# Reading a nanobody interface on a RelE/ParE family toxin

The target is a type II toxin-antitoxin system RelE/ParE family toxin from the Bacteroidota/Chlorobiota group: MATIYWSDLAKKDYWNNIDYLLEEWTVVEASNFIERVDEYLNIISKKPKTFLNTKYKNVHAVPVIPQITLFYRIIDKKNIELVRFWNNAKNPNSFHF

The starting nanobody (VHH) is: QVQLQESGGGLVQAGGSLRLSCAASGRTSLPFDMGWFRQAPGKEREFVAAIRWTGGSTNYADSVKGRFTISRDNAKNTVYLQMNSLKPEDTAVYYCAADYFPGGGGDYDYWGQGTQVTVSS

Structure prediction before any mutation:
């Protein structure tokens, strides 16, 4: 199993997305997001290449809920970095990492 | 910011019971995982118990299994540690800790101030 590391940007995104879900949706949606992230990180730690390969080197993407997409980077066989939790409603031109 | 505040510590006789509380407040009250740790004088801080906020899965140190129970109250954003059959070796400062990020494996970023538990023989 690979170790999951949270970048500072991923941590900030995670907090901001929970706030978004609490404000614009419900506490149920926020709780579901937390559970879905845990589920996907378990899959990723066991099989890092499972989800969509992006145009960025070693970066993969998965919608953990319809509103929010996780971007992660495979550092090596034992190490994975979470890069972003992108809110799909945001302008894609502002996407950076 | 996340703030954690412990309460419920005190002096208790061996064989007695005590319930600790930890209230989480701040920007969000939805941690991934909350835990209790303890530190006796001259010893390293050790894990006691943890509970996942969503789903409710629990985990205990071997030294407390069957005697301690961790639980939560979502309405109060509070986690509890029910300590039964207390022994003098349970004497320590008990700390509440929160992990807000799944997959971190015991990487607790937020800590309370601690509450003293003293078990007399």
């Amino acid at each position: 199993m690979a170790t999951i590391y949270w970048s500072d940007l991923a941590k900030k995104d995670y907090w901001n997305n929970i706030d978004y879900l609490l404000e614009e949706w419900t506490v149920v949606e926020a709780s579901n997001f937390i559970e879905r992230v845990d589920e996907y990180l378990n899959i990723i730690s066991k099989k890092p290449k499972t989800f969509l390969n992006t145009k960025y080197k070693n970066v993969h993407a998965v919608p953990v809920i319809p509103q929010i997409t996780l971007f992660y980077r495979i550092i090596d066989k034992k190490n994975i970095e979470l890069v972003r939790f992108w809110n799909n409603a945001k302008n894609p031109n502002s996407f950076h990492f | 910011q996340v703030q954690l505040q412990e309460s419920g510590g005190g002096l208790v006789q061996a064989g007695g019971s005590l319930r600790l509380s930890c209230a989480a407040s701040g920007r969000t009250s939805l941690p991934f995982d909350m835990g209790w740790f303890r530190q006796a004088p001259g010893k390293e801080r050790e894990f006691v118990a943890a509970i996942r906020w969503t789903g409710g899965s629990t985990n205990y140190a071997d030294s407390v299994k069957g005697r301690f129970t961790i639980s939560r109250d979502n309405a109060k954003n509070t986690v509890y540690l029910q300590m039964n059959s207390l022994k003098p070796e349970d004497t320590a400062v008990y700390y509440c800790a929160a992990d807000y990020f799944p997959g971190g494996g015991g990487d607790y970023d937020y800590w309370g101030q601690g509450t003293q538990v003293t078990v007399s023989s």

The site is mostly helical, with target W15, D19 and L22 along one stretch, I34 and D38 along another, and W6 on a strand. Both chains are numbered sequentially, with no antibody scheme, and residues belong to the binder unless I assign them to the target.

All structures and binding outcomes here come from computation, not experiment. Each mutant is compared with the baseline, meaning the best design so far.

## Around target W15 and D38

Y100F, in CDR3, is predicted to improve binding and becomes the baseline. The ring still lies against target W15, and the backbone gains a hydrogen bond to target Y14, while R27 loses its contact with that tryptophan. Removing the hydroxyl may suit these aromatic surroundings.

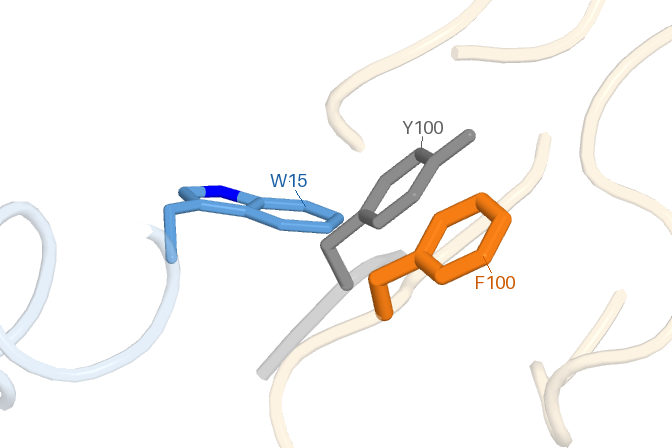
Y100F beside target W15, with the old side chain gray, the new one orange and target residues blue. Only one of the repeated predictions is pictured each time, with dashes for its possible hydrogen bonds; the description keeps to bonds found in a majority of the models.

R52Y, in CDR2, is expected to be a much weaker binder. Arginine forms a salt bridge with target D38, which neutral tyrosine cannot reproduce. The mutant has no reliable placement on the target, so blaming the lost charge pair is an inference.

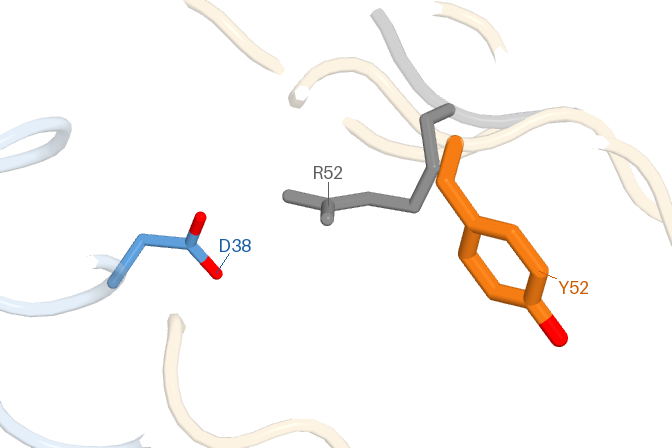
R52Y laid onto the earlier design's pose, with target D38.

## CDR1 position 31 and the CDR3 glycine stretch

P31M comes out far behind in the prediction. This CDR1 proline rests against target S31 and I34. Methionine is also nonpolar, but longer and more flexible, and the model cannot settle on a complex with it.

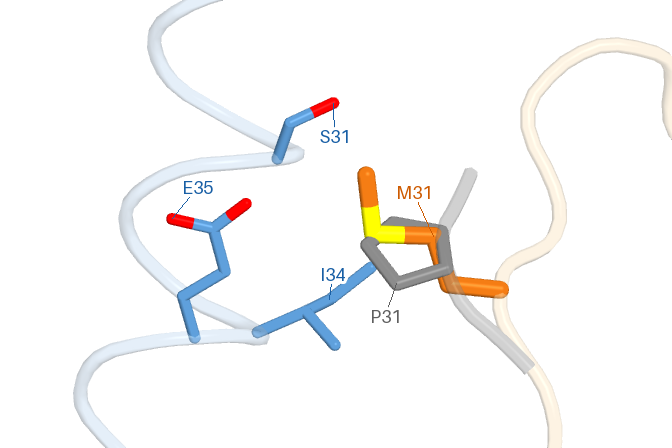
P31M near target S31, I34 and E35.

P31S is predicted to impair binding severely. Serine keeps no consistent hold on the target, and the losses spread: L30 leaves target L22, W53 leaves target D38, and D107 loses its salt bridge to target K11. Proline restricts the backbone, so it may be shaping the loop.

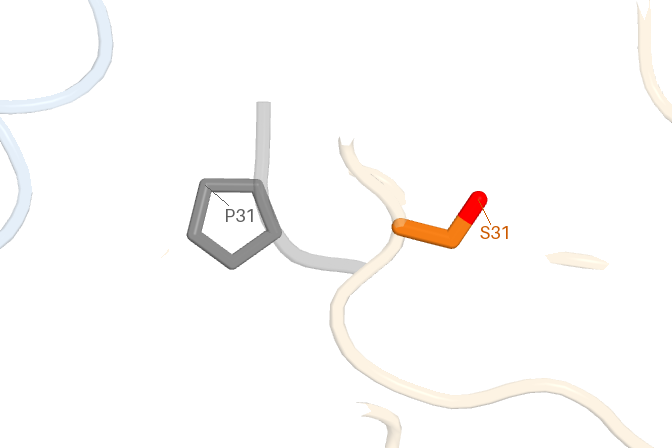
P31S, with the old binder laid onto the new pose and no target residue close enough to draw.

G104R is predicted to bind more tightly and is carried forward. The CDR3 glycine makes no lasting contact, whereas arginine lies against target W6. It also brings a positive charge near target K11, and D107's salt bridge to that lysine disappears. Presumably the tryptophan contact outweighs those electrostatic costs.

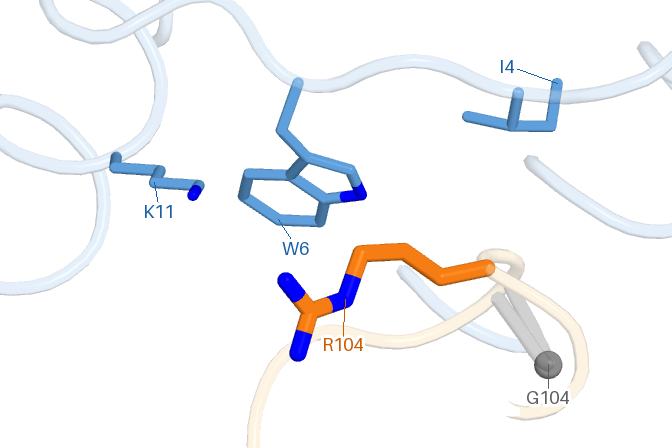
G104R with target I4, W6 and K11.

P31W is predicted to bind more weakly. Tryptophan keeps proline's partners, adds target L22, V27 and A30, and hydrogen bonds to target S31; R27 also regains target W15. But L30 loses target L22, A30 and I34. The big ring seems to displace its neighbor while giving up proline's backbone restraint.

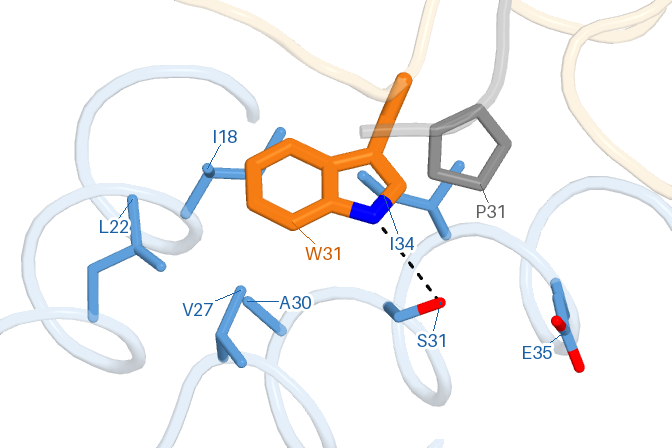
P31W among target L22, V27, A30, S31 and I34.

## The CDR1 flank and the aromatic pocket

L30N comes out behind in the prediction. Leucine covers target L22, A30 and I34, while asparagine keeps only the last. Neighboring contacts reshuffle, with F32 gaining target D38 as W53 loses it, and P31 slipping off the target. A polar amide is probably a poor fit for this greasy patch.

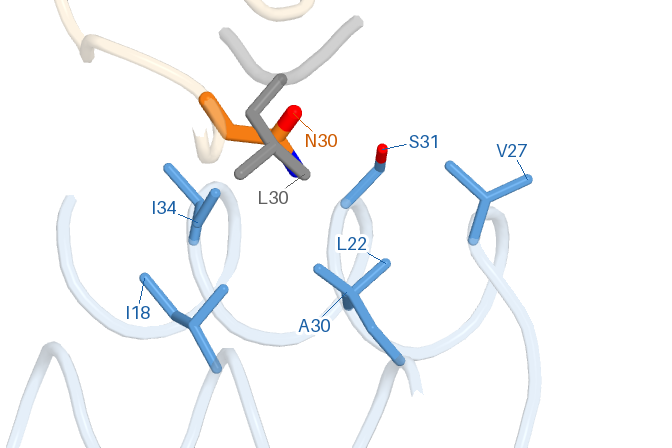
L30N near target L22, A30 and I34.

W53K+F101N is predicted to be very damaging. In the baseline, W53 in CDR2 lies along target E35 and D38, and F101 in CDR3 nestles among target W6, K11, Y14 and W15. Replacing both rings with polar side chains leaves no trustworthy complex, and the blame cannot be divided.

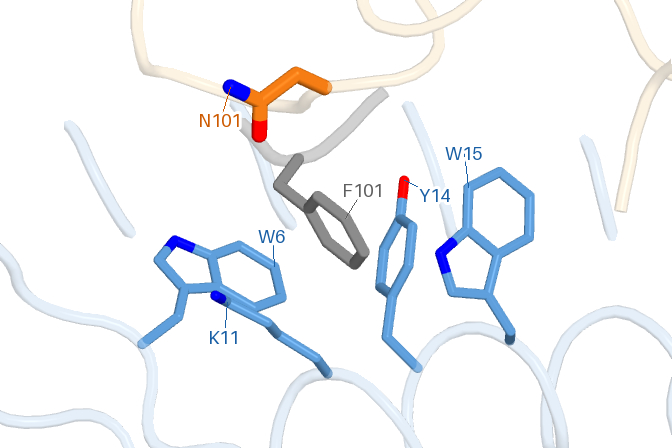
F101N with target W6, K11, Y14 and W15.

R27G is expected to be a weaker binder. Glycine gives up CDR1's salt bridge to target D19 and may also loosen the loop. Framework V2 picks up target W15 and F32 gains target I34 and D38, but P31 loses its contacts and L30 leaves target A30.

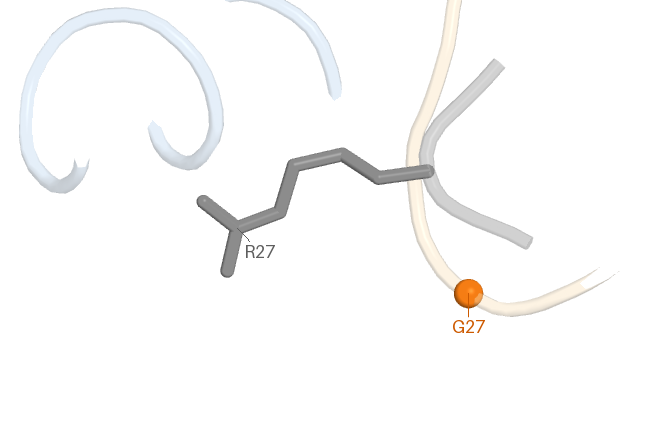
R27G, with the old binder laid onto the new pose and no target residue within drawing range.

P102T is predicted to impair binding heavily. This CDR3 proline fits against target W6, Y14, V37 and D38, and its backbone hydrogen bonds to that tryptophan. Threonine has the same backbone oxygen, yet yields no dependable pose, suggesting that the ring's shape and stiffness matter.

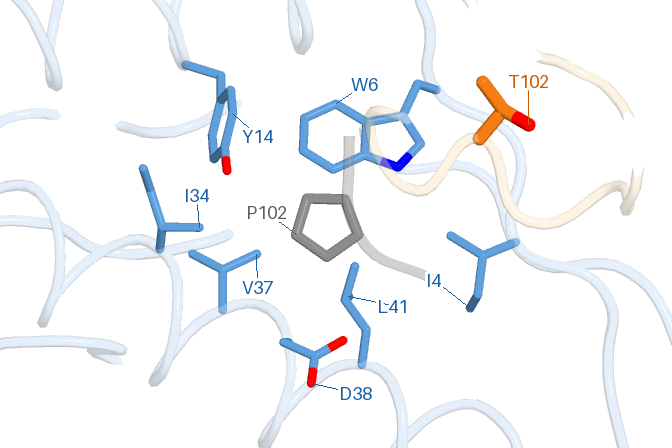
P102T laid onto the earlier design's pose, with target W6, Y14, V37 and D38.

## Target I34 and the surrounding loops

L30I+T54I is predicted to be advantageous and becomes the baseline. I30 keeps target L22 and I34 and trades target A30 for I18. In CDR2, I54 reaches target S31, I34 and E35, where threonine had no regular partner. R27 and S29 gain target W15 and F32 gains target I34, while P31 and W53 lose contacts. Better nonpolar coverage is a plausible reason, though neither mutation can be credited alone.

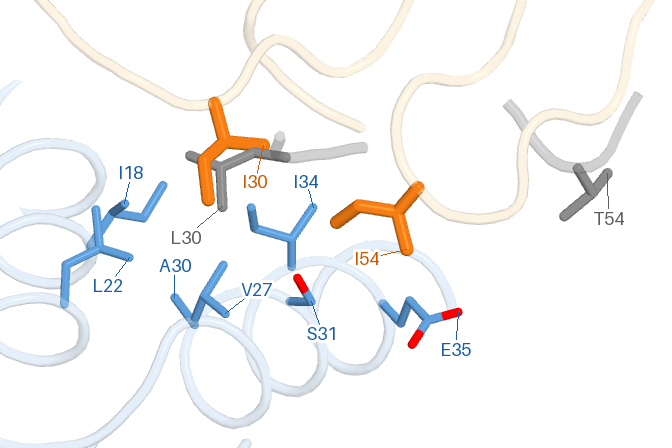
L30I+T54I against target I18, L22, S31, I34 and E35.

G103L+Y110H is expected to be a far weaker binder. Both CDR3 residues only graze the target, G103 at target I4, D38 and L41, and Y110 at target W15. These light contacts do not explain why the mutant has no credible pose. Leucine might crowd a tight turn, but histidine could also be responsible.

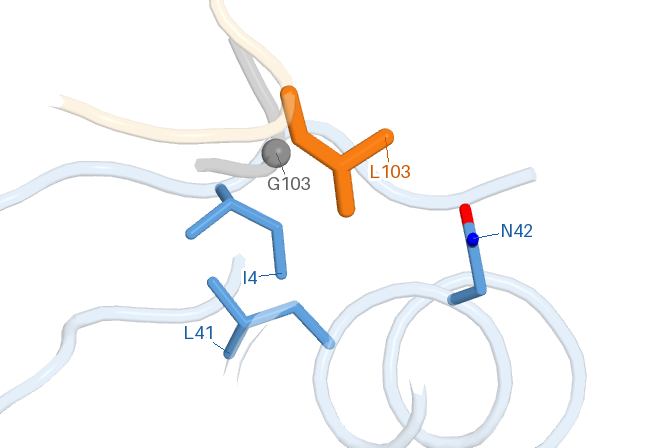
G103L near target I4, L41 and N42.

F32L+F101M is predicted to bind much more weakly. F32 in CDR1 covers target I34 and D38, while F101 fills the aromatic pocket. Both replacements are hydrophobic, yet the complex becomes too uncertain to interpret. Flat ring shape may matter at either position or both.

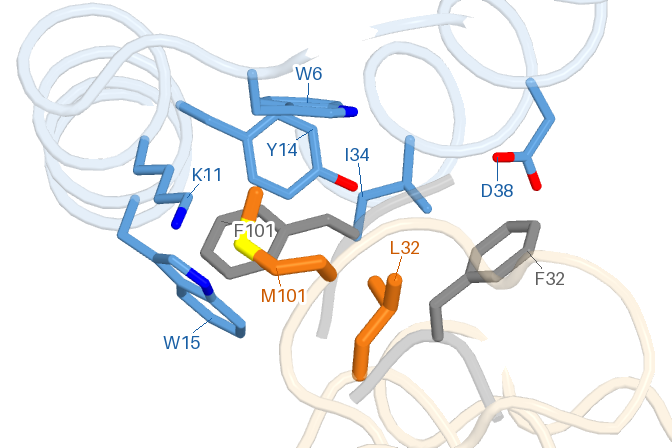
F32L+F101M with target W6, K11, Y14, W15, I34 and D38.

S29Y+F101Y comes out behind in the prediction. Y29 in CDR1 touches target W15 as serine does, and Y101 keeps the pocket contacts while adding a hydrogen bond to that tryptophan. However, R27 loses target W15 and I30 loses target I18. The extra bulk from one or both mutations may nudge CDR1 aside.

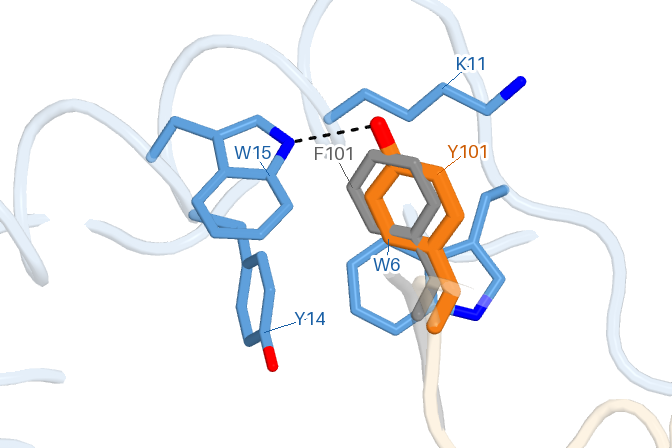
F101Y with target W6, K11, Y14 and W15.

F32H is predicted to be highly damaging. Histidine stays against target D38 and hydrogen bonds to it, but lets go of target I34. I30 also loses target I18, and I54 loses target S31. The polar bond apparently cannot replace the nonpolar packing.

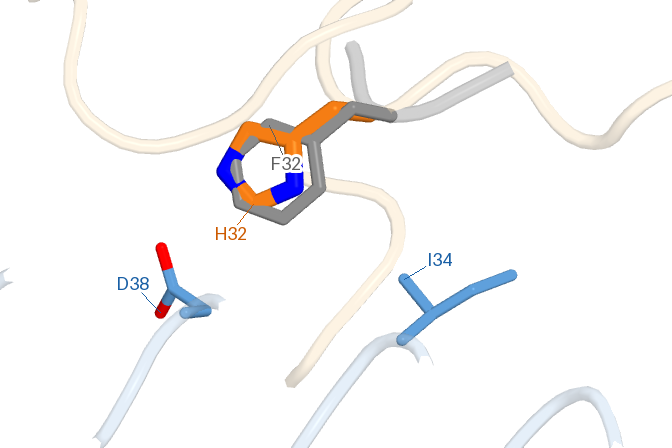
F32H beside target I34 and D38.

## Target W15 and D19

R27K+F101M falls far behind in the prediction. Lysine keeps the charge but loses the salt bridge to target D19 and only brushes target W15. Methionine retains phenylalanine's partners, and R104 is no longer close to target K11. Arginine's broad, flat tip may be hard to replace, but the pocket could equally be missing its ring.

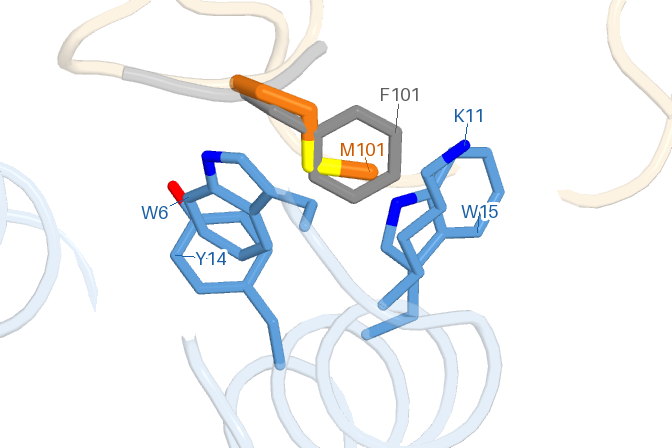
F101M among target W6, K11, Y14 and W15.

T28S is predicted to be tolerated, with essentially no change, so the baseline stays. This CDR1 threonine skims target D19, while serine touches target W15 instead. The methyl group seems to matter little.

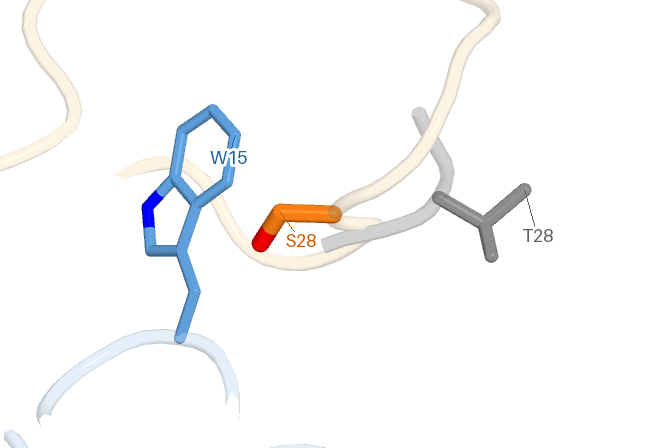
T28S next to target W15.

## The whole interface

The best design carries L30I+T54I+Y100F+G104R and is predicted, with a confidently modelled interface, to bind much more tightly than the start: QVQLQESGGGLVQAGGSLRLSCAASGRTSIPFDMGWFRQAPGKEREFVAAIRWIGGSTNYADSVKGRFTISRDNAKNTVYLQMNSLKPEDTAVYYCAADFFPGRGGDYDYWGQGTQVTVSS

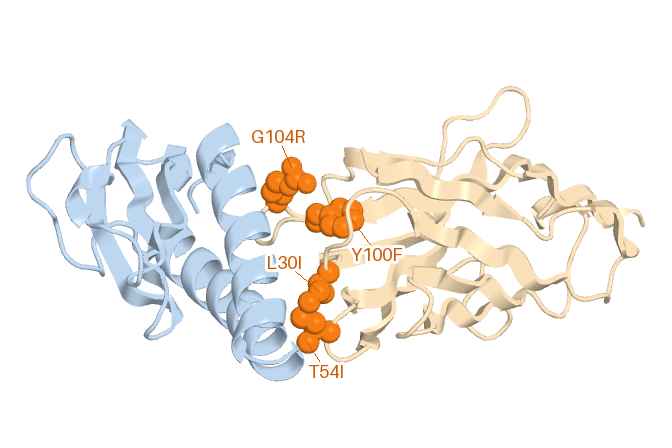
The final complex, with the target pale blue, the binder pale orange and side chains that differ from the start as orange spheres.

The predictions favor nonpolar coverage of two neighboring regions. Around target W6, Y14 and W15, that means phenylalanine at 100 and proline at 102, with arginine at 104 lying against the target's W6. F101 also looks worth keeping, although it is only ever changed alongside another residue. Around target I18, L22 and I34, they favor branched hydrophobic residues at 30 and 54, phenylalanine at 32, and proline at 31, probably for loop shape.

They also favor keeping the arginines at 27 and 52, paired with target D19 and D38. Avoid removing those charges, replacing either proline, or putting polar side chains at 30 or 32. Be wary, too, of a bulkier residue or a new hydrogen bond that costs its neighbors their packing.